Side-chain preferences of a nanobody against a Photobacterium heat-shock protein

The target is a heat-shock protein from Photobacterium, or possibly one domain of it, with the sequence: MKKNKFCILAMLALPLTGCFSNQHLLSESDQYVGEWVLEGGISIPGITKRQPGMIIEEDLGVAGFTGCNLFKGKVNLDDSAVNFTLPIMTHKMCLPEIVEQEQNIMNVLRHATNIEVVNETLVVDSGDRFLIFEKANKHI

The starting binder is a nanobody (VHH) of 116 residues: QLQLVESGGGLVQAGGSMRLSCAASGSIANDYMGWHRQAPGKQRELVAAIFLGYDQYDDSVKGRFTISRDNTKNTVYLQMNSLKVEDTAVYYCARKASPRGGPTYWGQGTQVTVSS

Predicted starting complex, target first:
């Protein structure tokens, strides 16, 4: 059975279950919710298997990993504006290459001016640089 | 097979301009495309990248170089203005057909030489 739901009485004599088709009626913010893995991110196997990335929750809470440190905060997506507020971050010491990645991730997120999802790919753009993330459950 | 062919390189005086082209054998509309360069004795470095409507540049070329794309011709361009001797390098086109971190495909390179 298809999940085509109408909350309103429809003059159409079709089933009145659910109000929406998933792919046609997703809210603007629902596209951003999920686990996002940084494309091209560096991970050191002997130290951690965790991939750099972030989770955006339904309440727009953000929790992420830079390859070195964990970060937490939220993202505001109202009014076609994007704003990450990431006040919480651990302070581990890491190899220079990983620290450089961390700085790039945090700089782009904290200065983000645009965010977009295309085909389960998340782009975060600061105007100067951008990051690409892939949805965690997407393979091939 | 993904094929990339660079063209447009050559000799140019400092302060001059040059446009590089990278023709792809298939659609590039949704691909990560970039220009890299390798000067003698140096490692290959990113110069510019484009993905969808987003672009980025190495700090050394900002304001002088522009990456663009013509999806109807499957071609990526690098417009290089105010050229400096330090821009002398072999310039390579790069393509990732999937942003998921699939392999990078490289062209054969085109030489750019900037004389003082």
């Amino acid at each position: 059975m298809k999940k085509n739901k109408f909350c309103i009485l429809a003059m159409l004599a079709l089933p009145l279950t659910g109000c929406f088709s998933n792919q046609h009626l997703l809210s603007e913010s629902d596209q951003y919710v999920g686990e996002w893995v940084l494309e091209g991110g560096i991970s050191i196997p002997g130290i951690t298997k965790r991939q750099p990335g972030m989770i955006i929750e339904e309440d727009l809470g953000v929790a992420g990993f830079t390859g070195c440190n964990l970060f937490k905060g939220k993202v505001n997506l109202d009014d076609s504006a994007v704003n990450f507020t990431l006040p919480i971050m651990t302070h581990k010491m890491c190899l220079p290459e990983i620290v450089e990645q961390e700085q790039n991730i945090m700089n782009v997120l904290r200065h983000a001016t645009n965010i977009e999802v295309v085909n389960e790919t998340l782009v975060v753009d600061s105007g100067d640089r951008f990051l690409i993330f892939e949805k965690a459950n997407k393979h091939i | 097979q993904l094929q990339l062919v660079e063209s447009g390189g050559g000799l140019v005086q400092a302060g001059g301009s040059m446009r590089l082209s990278c023709a792809a054998s298939g659609s590039i509309a949704n691909d990560y495309m970039g220009w890299h360069r390798q000067a003698p004795g140096k490692q290959r470095e990113l110069v510019a990248a484009i993905f969808l409507g987003y672009d980025q540049y190495d700090d050394s070329v900002k304001g002088r170089f522009t990456i663009s794309r013509d999806n109807t011709k499957n071609t990526v361009y690098l417009q290089m203005n105010s050229l400096k001797v330090e821009d002398t390098a072999v310039y390579y086109c790069a393509r990732k057909a999937s942003p998921r971190g699939g392999p990078t495909y490289w062209g054969q390179g085109t030489q750019v030489t900037v004389s003082s």

The site lies mainly on the target's β-strands, where Val118, Thr121, Val123, Phe130 and Ile132 form a largely nonpolar patch. Polar residues accompany it: Asn114, Glu116, Asp125 and Glu134 in strands, and Glu39, Asp128 and Arg129 in loops. Numbering runs sequentially along each chain and follows no antibody convention. All structures and effects on binding described here come from computation, not from experiment.

In the starting design, the binder covers the patch with Tyr32 from CDR1 and with Phe51, Leu52, Tyr54 and Gln56 from CDR2. Its framework residues Asp59 and Lys62 form salt bridges with target Arg129 and Asp128 respectively, while CDR3 lies by target Glu39 and Glu134. Each mutant is made from, and compared with, the best design so far, called the parent.

Gly53→Lys, in CDR2, raises predicted affinity. The glycine has no steady contact with the target, and the lysine only grazes target Asn114 and Glu116. A positive charge may suit this acidic neighbourhood, although such faint contacts do not establish the cause. This mutant becomes the parent.

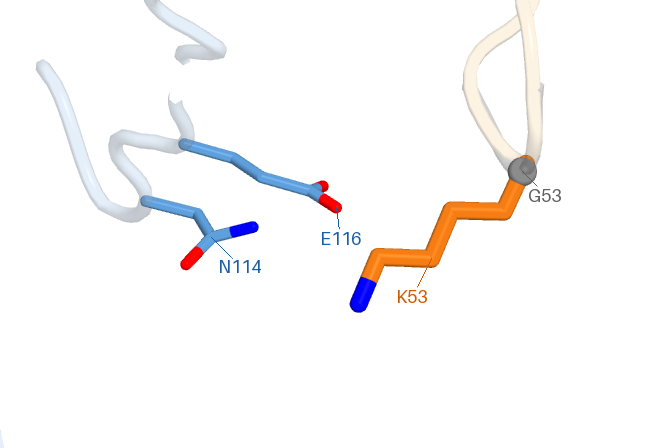
Gly53→Lys beside target Asn114 and Glu116, with the old residue in gray, the new one in orange and target residues in blue. Only one of the repeated predictions is pictured each time, with dashes for its possible hydrogen bonds; the text follows the consensus of the predictions, so the two can differ.

With Gly101→Tyr, in CDR3, the design ranks far worse. The glycine brushes target Glu39 and Glu134, whereas the tyrosine mutant cannot be placed reliably on the target. There may be no room for a ring here, or the loop may need a backbone shape that glycine adopts more easily than other residues. Gly101 stays.

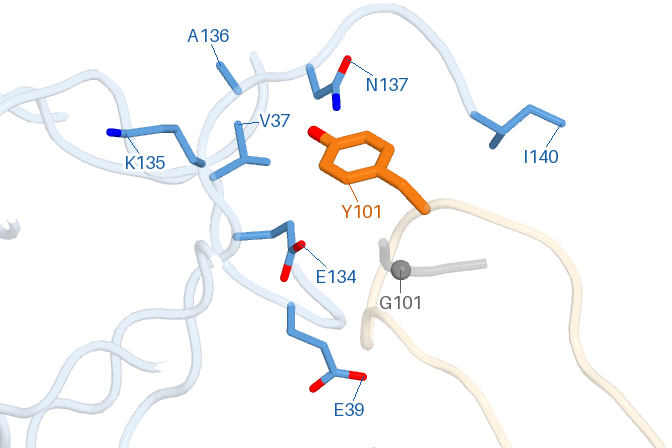
Gly101→Tyr, with nearby target residues including Glu39, Glu134 and Lys135.

Predicted affinity falls steeply with the CDR2 swap Tyr54→Arg. In the parent, the tyrosine rests against target Val123, Asp125 and Phe130 and hydrogen-bonds to Asn114 and Glu116. With arginine, no dependable binding arrangement emerges. Despite the acidic residues nearby, a flexible cation is apparently no substitute for the phenol ring, and the swap is dropped.

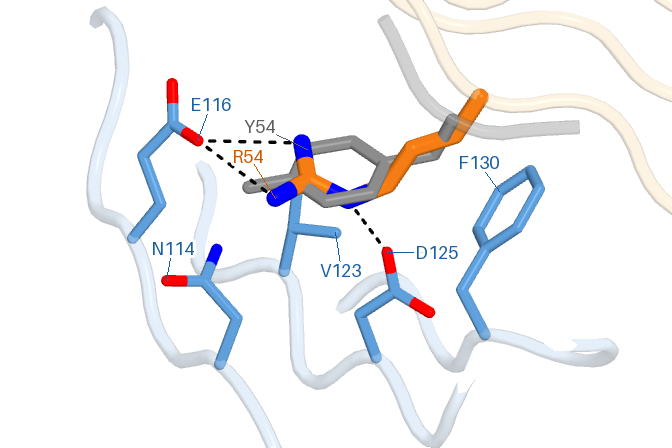
Tyr54→Arg among target Asn114, Glu116, Val123, Asp125 and Phe130.

Tyr54→Trp, at the same position, ranks worse than the parent. The indole still lies against target Val123, Asp125 and Phe130 and also presses on Glu116, but the tyrosine's hydrogen bonds are gone. Elsewhere, binder Lys53 gains a salt bridge to target Glu116, and binder Pro99 meets target Glu134. These additions seem not to repay the loss, and the parent is unchanged.

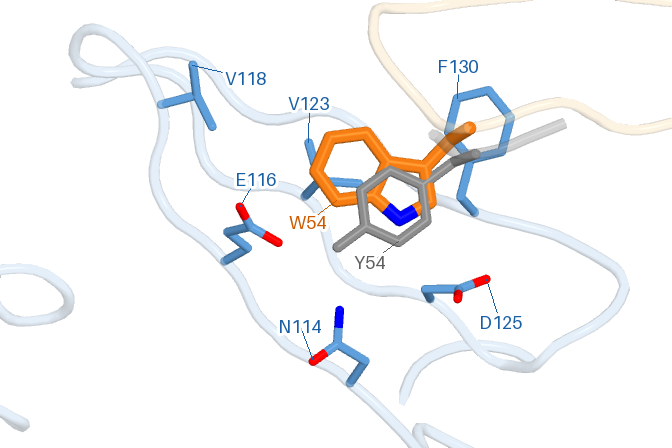
Tyr54→Trp with target Asn114, Glu116, Val118, Val123, Asp125 and Phe130.

The swap Phe51→Asp, also in CDR2, brings a large fall in predicted affinity. The phenylalanine sits in the nonpolar patch, against target Thr121, Val123, Phe130 and Ile132, while the aspartate mutant has no well-defined position on the target. The likely reason is that it removes a broad hydrophobic surface and leaves a carboxylate where shedding water is costly. Phe51 is retained.

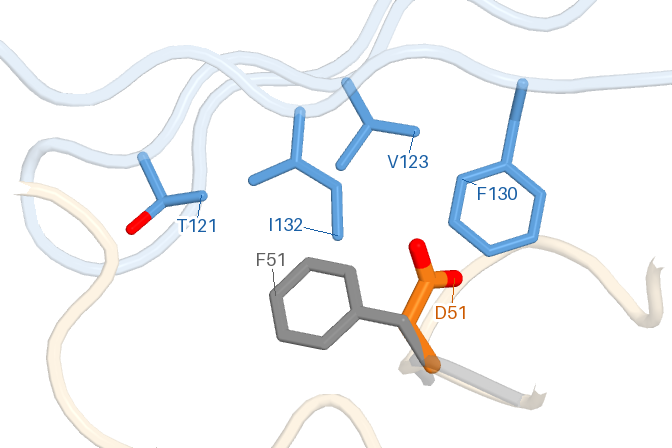
Phe51→Asp, laid onto the parent's pose, with target Thr121, Val123, Phe130 and Ile132.

Tyr54→Phe lowers predicted affinity. The ring keeps its contacts with target Val123, Asp125 and Phe130 and lies against Glu116, but it cannot hydrogen-bond to Asn114 or Glu116. Because only the hydroxyl is removed, this mutant isolates that group's contribution. Read together, the swaps at position 54 suggest that an aromatic ring maintains the binding arrangement and that the hydroxyl improves on it. The parent keeps its tyrosine.

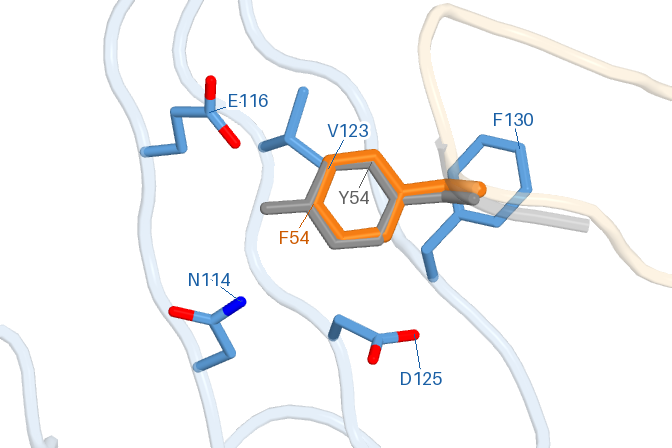
Tyr54→Phe beside target Asn114, Glu116, Val123, Asp125 and Phe130.

The CDR2 mutant Gln56→Trp ranks far worse. The glutamine lies against target Phe130 and hydrogen-bonds to its backbone, whereas the modelled complex with tryptophan is too uncertain to interpret. A backbone partner has little freedom to move, so a bulky indole probably cannot reproduce the amide's bond. The swap is not carried forward.

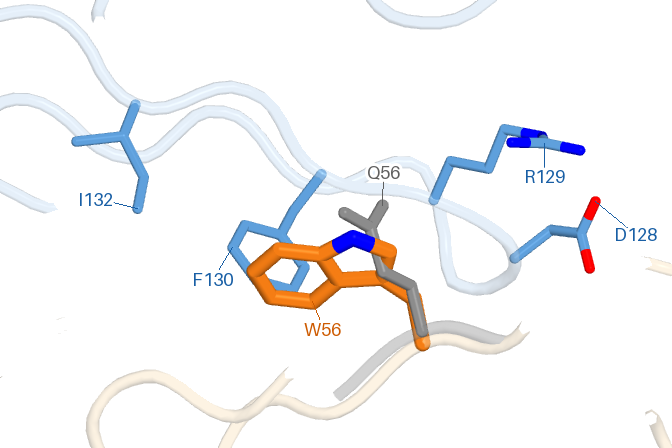
Gln56→Trp, superimposed on the parent's pose, with target Asp128, Arg129, Phe130 and Ile132.

With Gln56→Val, predicted affinity again falls sharply. Valine is short and has no polar group to offer the backbone of target Phe130, and this mutant also lacks a reliable placement. Since a small side chain fares as poorly as a large one, the missing hydrogen bond is a more plausible explanation than crowding alone. Gln56 remains.

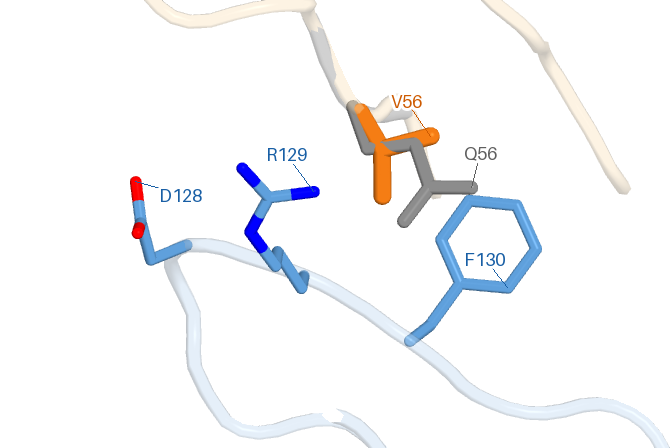
Gln56→Val, laid onto the parent's pose, with target Asp128, Arg129 and Phe130.

Phe51→Tyr leaves the ranking essentially unchanged. The new ring still covers target Val123, Phe130 and Ile132, though the contact with Thr121 lapses. Set beside the aspartate result, this suggests that the aromatic surface is what matters and that an added hydroxyl is merely tolerated. The parent keeps phenylalanine.

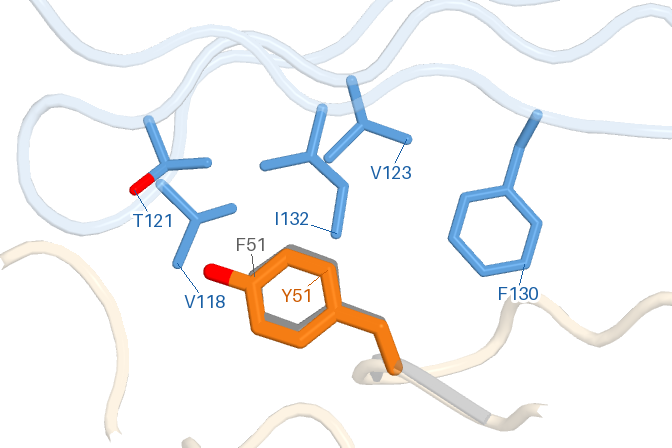
Phe51→Tyr with target Val118, Thr121, Val123, Phe130 and Ile132.

In CDR1, Tyr32→Val ranks about level with the parent. Tyrosine reaches target Phe130 and Ile132, but the shorter valine reaches only Ile132. Meanwhile, binder Arg100 gains a backbone hydrogen bond to target Glu134. The loss and the gain may offset each other, and in any case an aromatic ring appears dispensable here. The swap is not adopted.

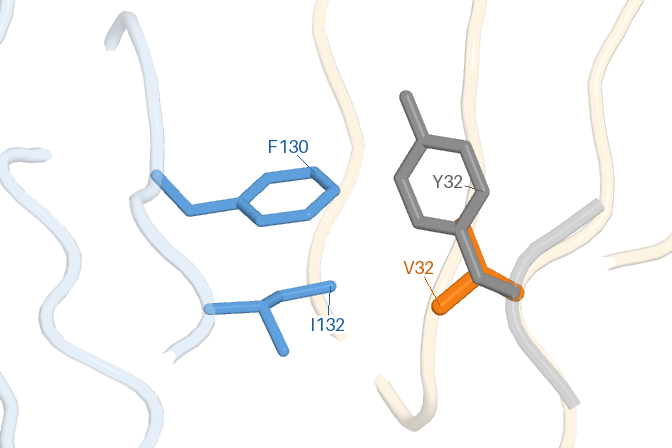
Tyr32→Val next to target Phe130 and Ile132.

Predicted affinity rises with Tyr32→Leu. Leucine contacts target Phe130 and Ile132, as tyrosine does, and the improvement comes even though binder Tyr54 loses its hydrogen bond to target Asn114. The contacts alone do not explain this result. Leucine may combine the reach that valine lacks with a better nonpolar fit than tyrosine achieves. This mutant, carrying Lys53 and Leu32, is the new parent.

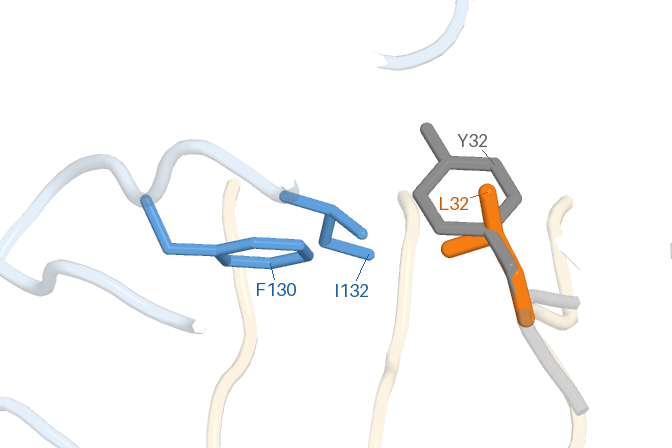
Tyr32→Leu next to target Phe130 and Ile132.

Ser98→Ile, in CDR3, ranks better. Serine makes no lasting contact with the target, whereas isoleucine settles against target Glu39 and Thr121. The larger, branched side chain probably extends the buried surface from the edge of the nonpolar patch, since even glutamate and threonine offer carbon atoms for such contact. Ile98 joins the parent.

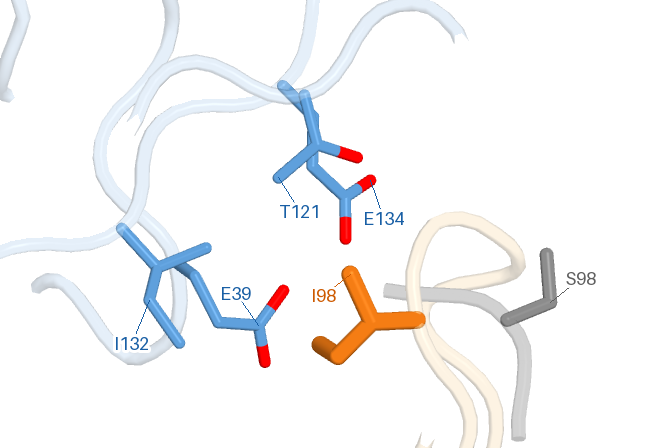
Ser98→Ile with target Glu39, Thr121, Ile132 and Glu134.

The CDR2 swap Ala49→Tyr makes no appreciable difference to predicted affinity. Alanine only skims target Phe130, and tyrosine makes fuller contact with it. Several binder side chains already surround that residue, so there may be little left to gain by covering it further. Ala49 is kept.

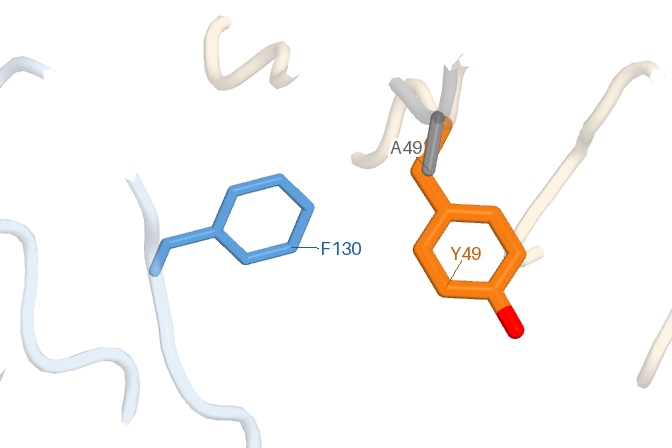
Ala49→Tyr beside target Phe130.

At the neighbouring position, Ile50→Thr ranks much the same as the parent. Old and new residues alike make only glancing contact with target Phe130. The position seems to contribute little directly to the interface, which would explain why a smaller, more polar side chain is accepted. The parent retains isoleucine.

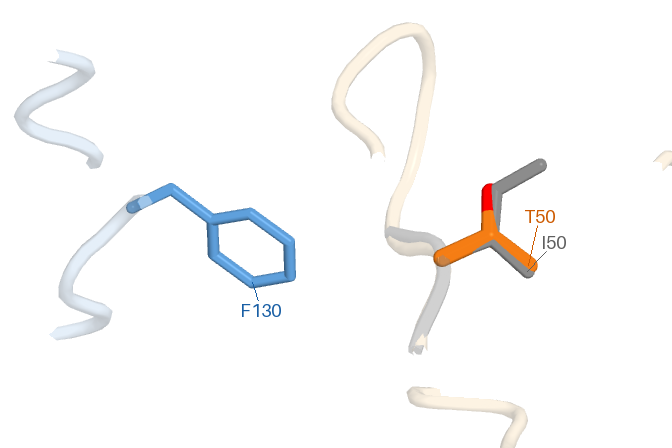
Ile50→Thr beside target Phe130.

Lys96→Asp, in CDR3, causes predicted affinity to fall a long way. The lysine lies along target Glu39 and forms a salt bridge with it, while the aspartate holds no steady contact with the target. The swap both shortens the side chain and reverses its charge, so lost attraction, lost packing and repulsion could all contribute. Lys96 stays.

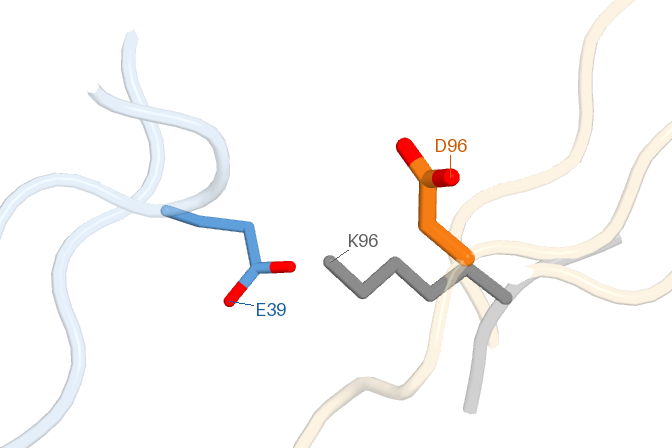
Lys96→Asp with target Glu39.

The mutant Gln56→Asp ranks far worse. Like the glutamine in the current parent, aspartate touches target Arg129 and Phe130, but it exchanges the hydrogen bond to the Phe130 backbone for a salt bridge to Arg129. A new charge pair evidently does not guarantee a better design. Along with the tryptophan and valine mutants, this result points to the backbone bond as glutamine's main contribution, and the swap is discarded.

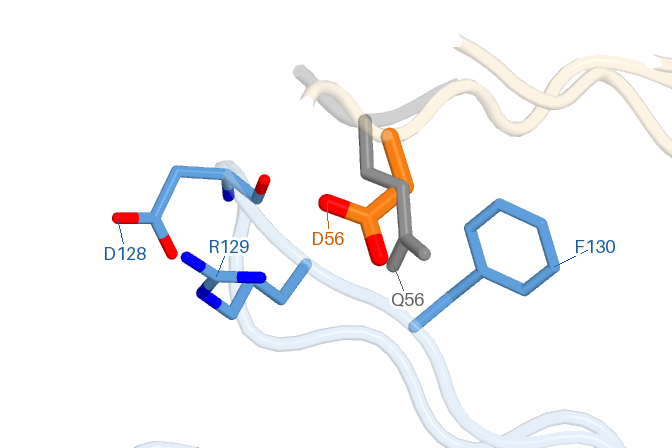
Gln56→Asp with target Asp128, Arg129 and Phe130.

The best design of the series carries Tyr32→Leu, Gly53→Lys and Ser98→Ile. It ranks far better than the starting design, and its interface is predicted with confidence.

Its sequence is: QLQLVESGGGLVQAGGSMRLSCAASGSIANDLMGWHRQAPGKQRELVAAIFLKYDQYDDSVKGRFTISRDNTKNTVYLQMNSLKVEDTAVYYCARKAIPRGGPTYWGQGTQVTVSS

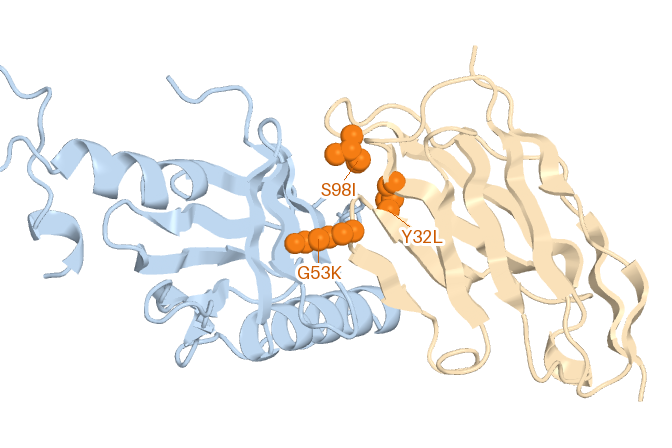
The whole final complex, with the target in pale blue, the binder in pale orange and the side chains that differ from the start as orange spheres.

Against this target, the predictions favor a binder that covers the patch around target Val123, Phe130 and Ile132 with well-fitted hydrophobic side chains. On the binder, that means an aromatic ring at position 51, either phenylalanine or tyrosine, and leucine in preference to tyrosine or valine at position 32. Isoleucine at binder position 98 extends the contact to target Thr121 and Glu39.

The predictions also favor specific polar partners around this core. Binder position 54 does best as tyrosine, with its ring on the patch and its hydroxyl bonded to target Glu116. Position 56 calls for glutamine, which bonds to the backbone of target Phe130, and position 96 for lysine, which pairs with target Glu39. Lysine is preferred to glycine at binder position 53, although it has no firm contact in the final complex. The framework salt bridges of binder Asp59 and Lys62 persist, as does the contact of binder Leu52 with target Val118, but no mutant tests their importance.

The binder changes predicted to do most harm are charged residues in place of the rings at 51 and 54, any of the tested replacements for Gln56, an acid at 96, and a bulky ring in place of Gly101. Exchanging Tyr54 for another aromatic residue carries a smaller but clear predicted cost, while tyrosine at 49 and threonine at 50 are tolerated without benefit.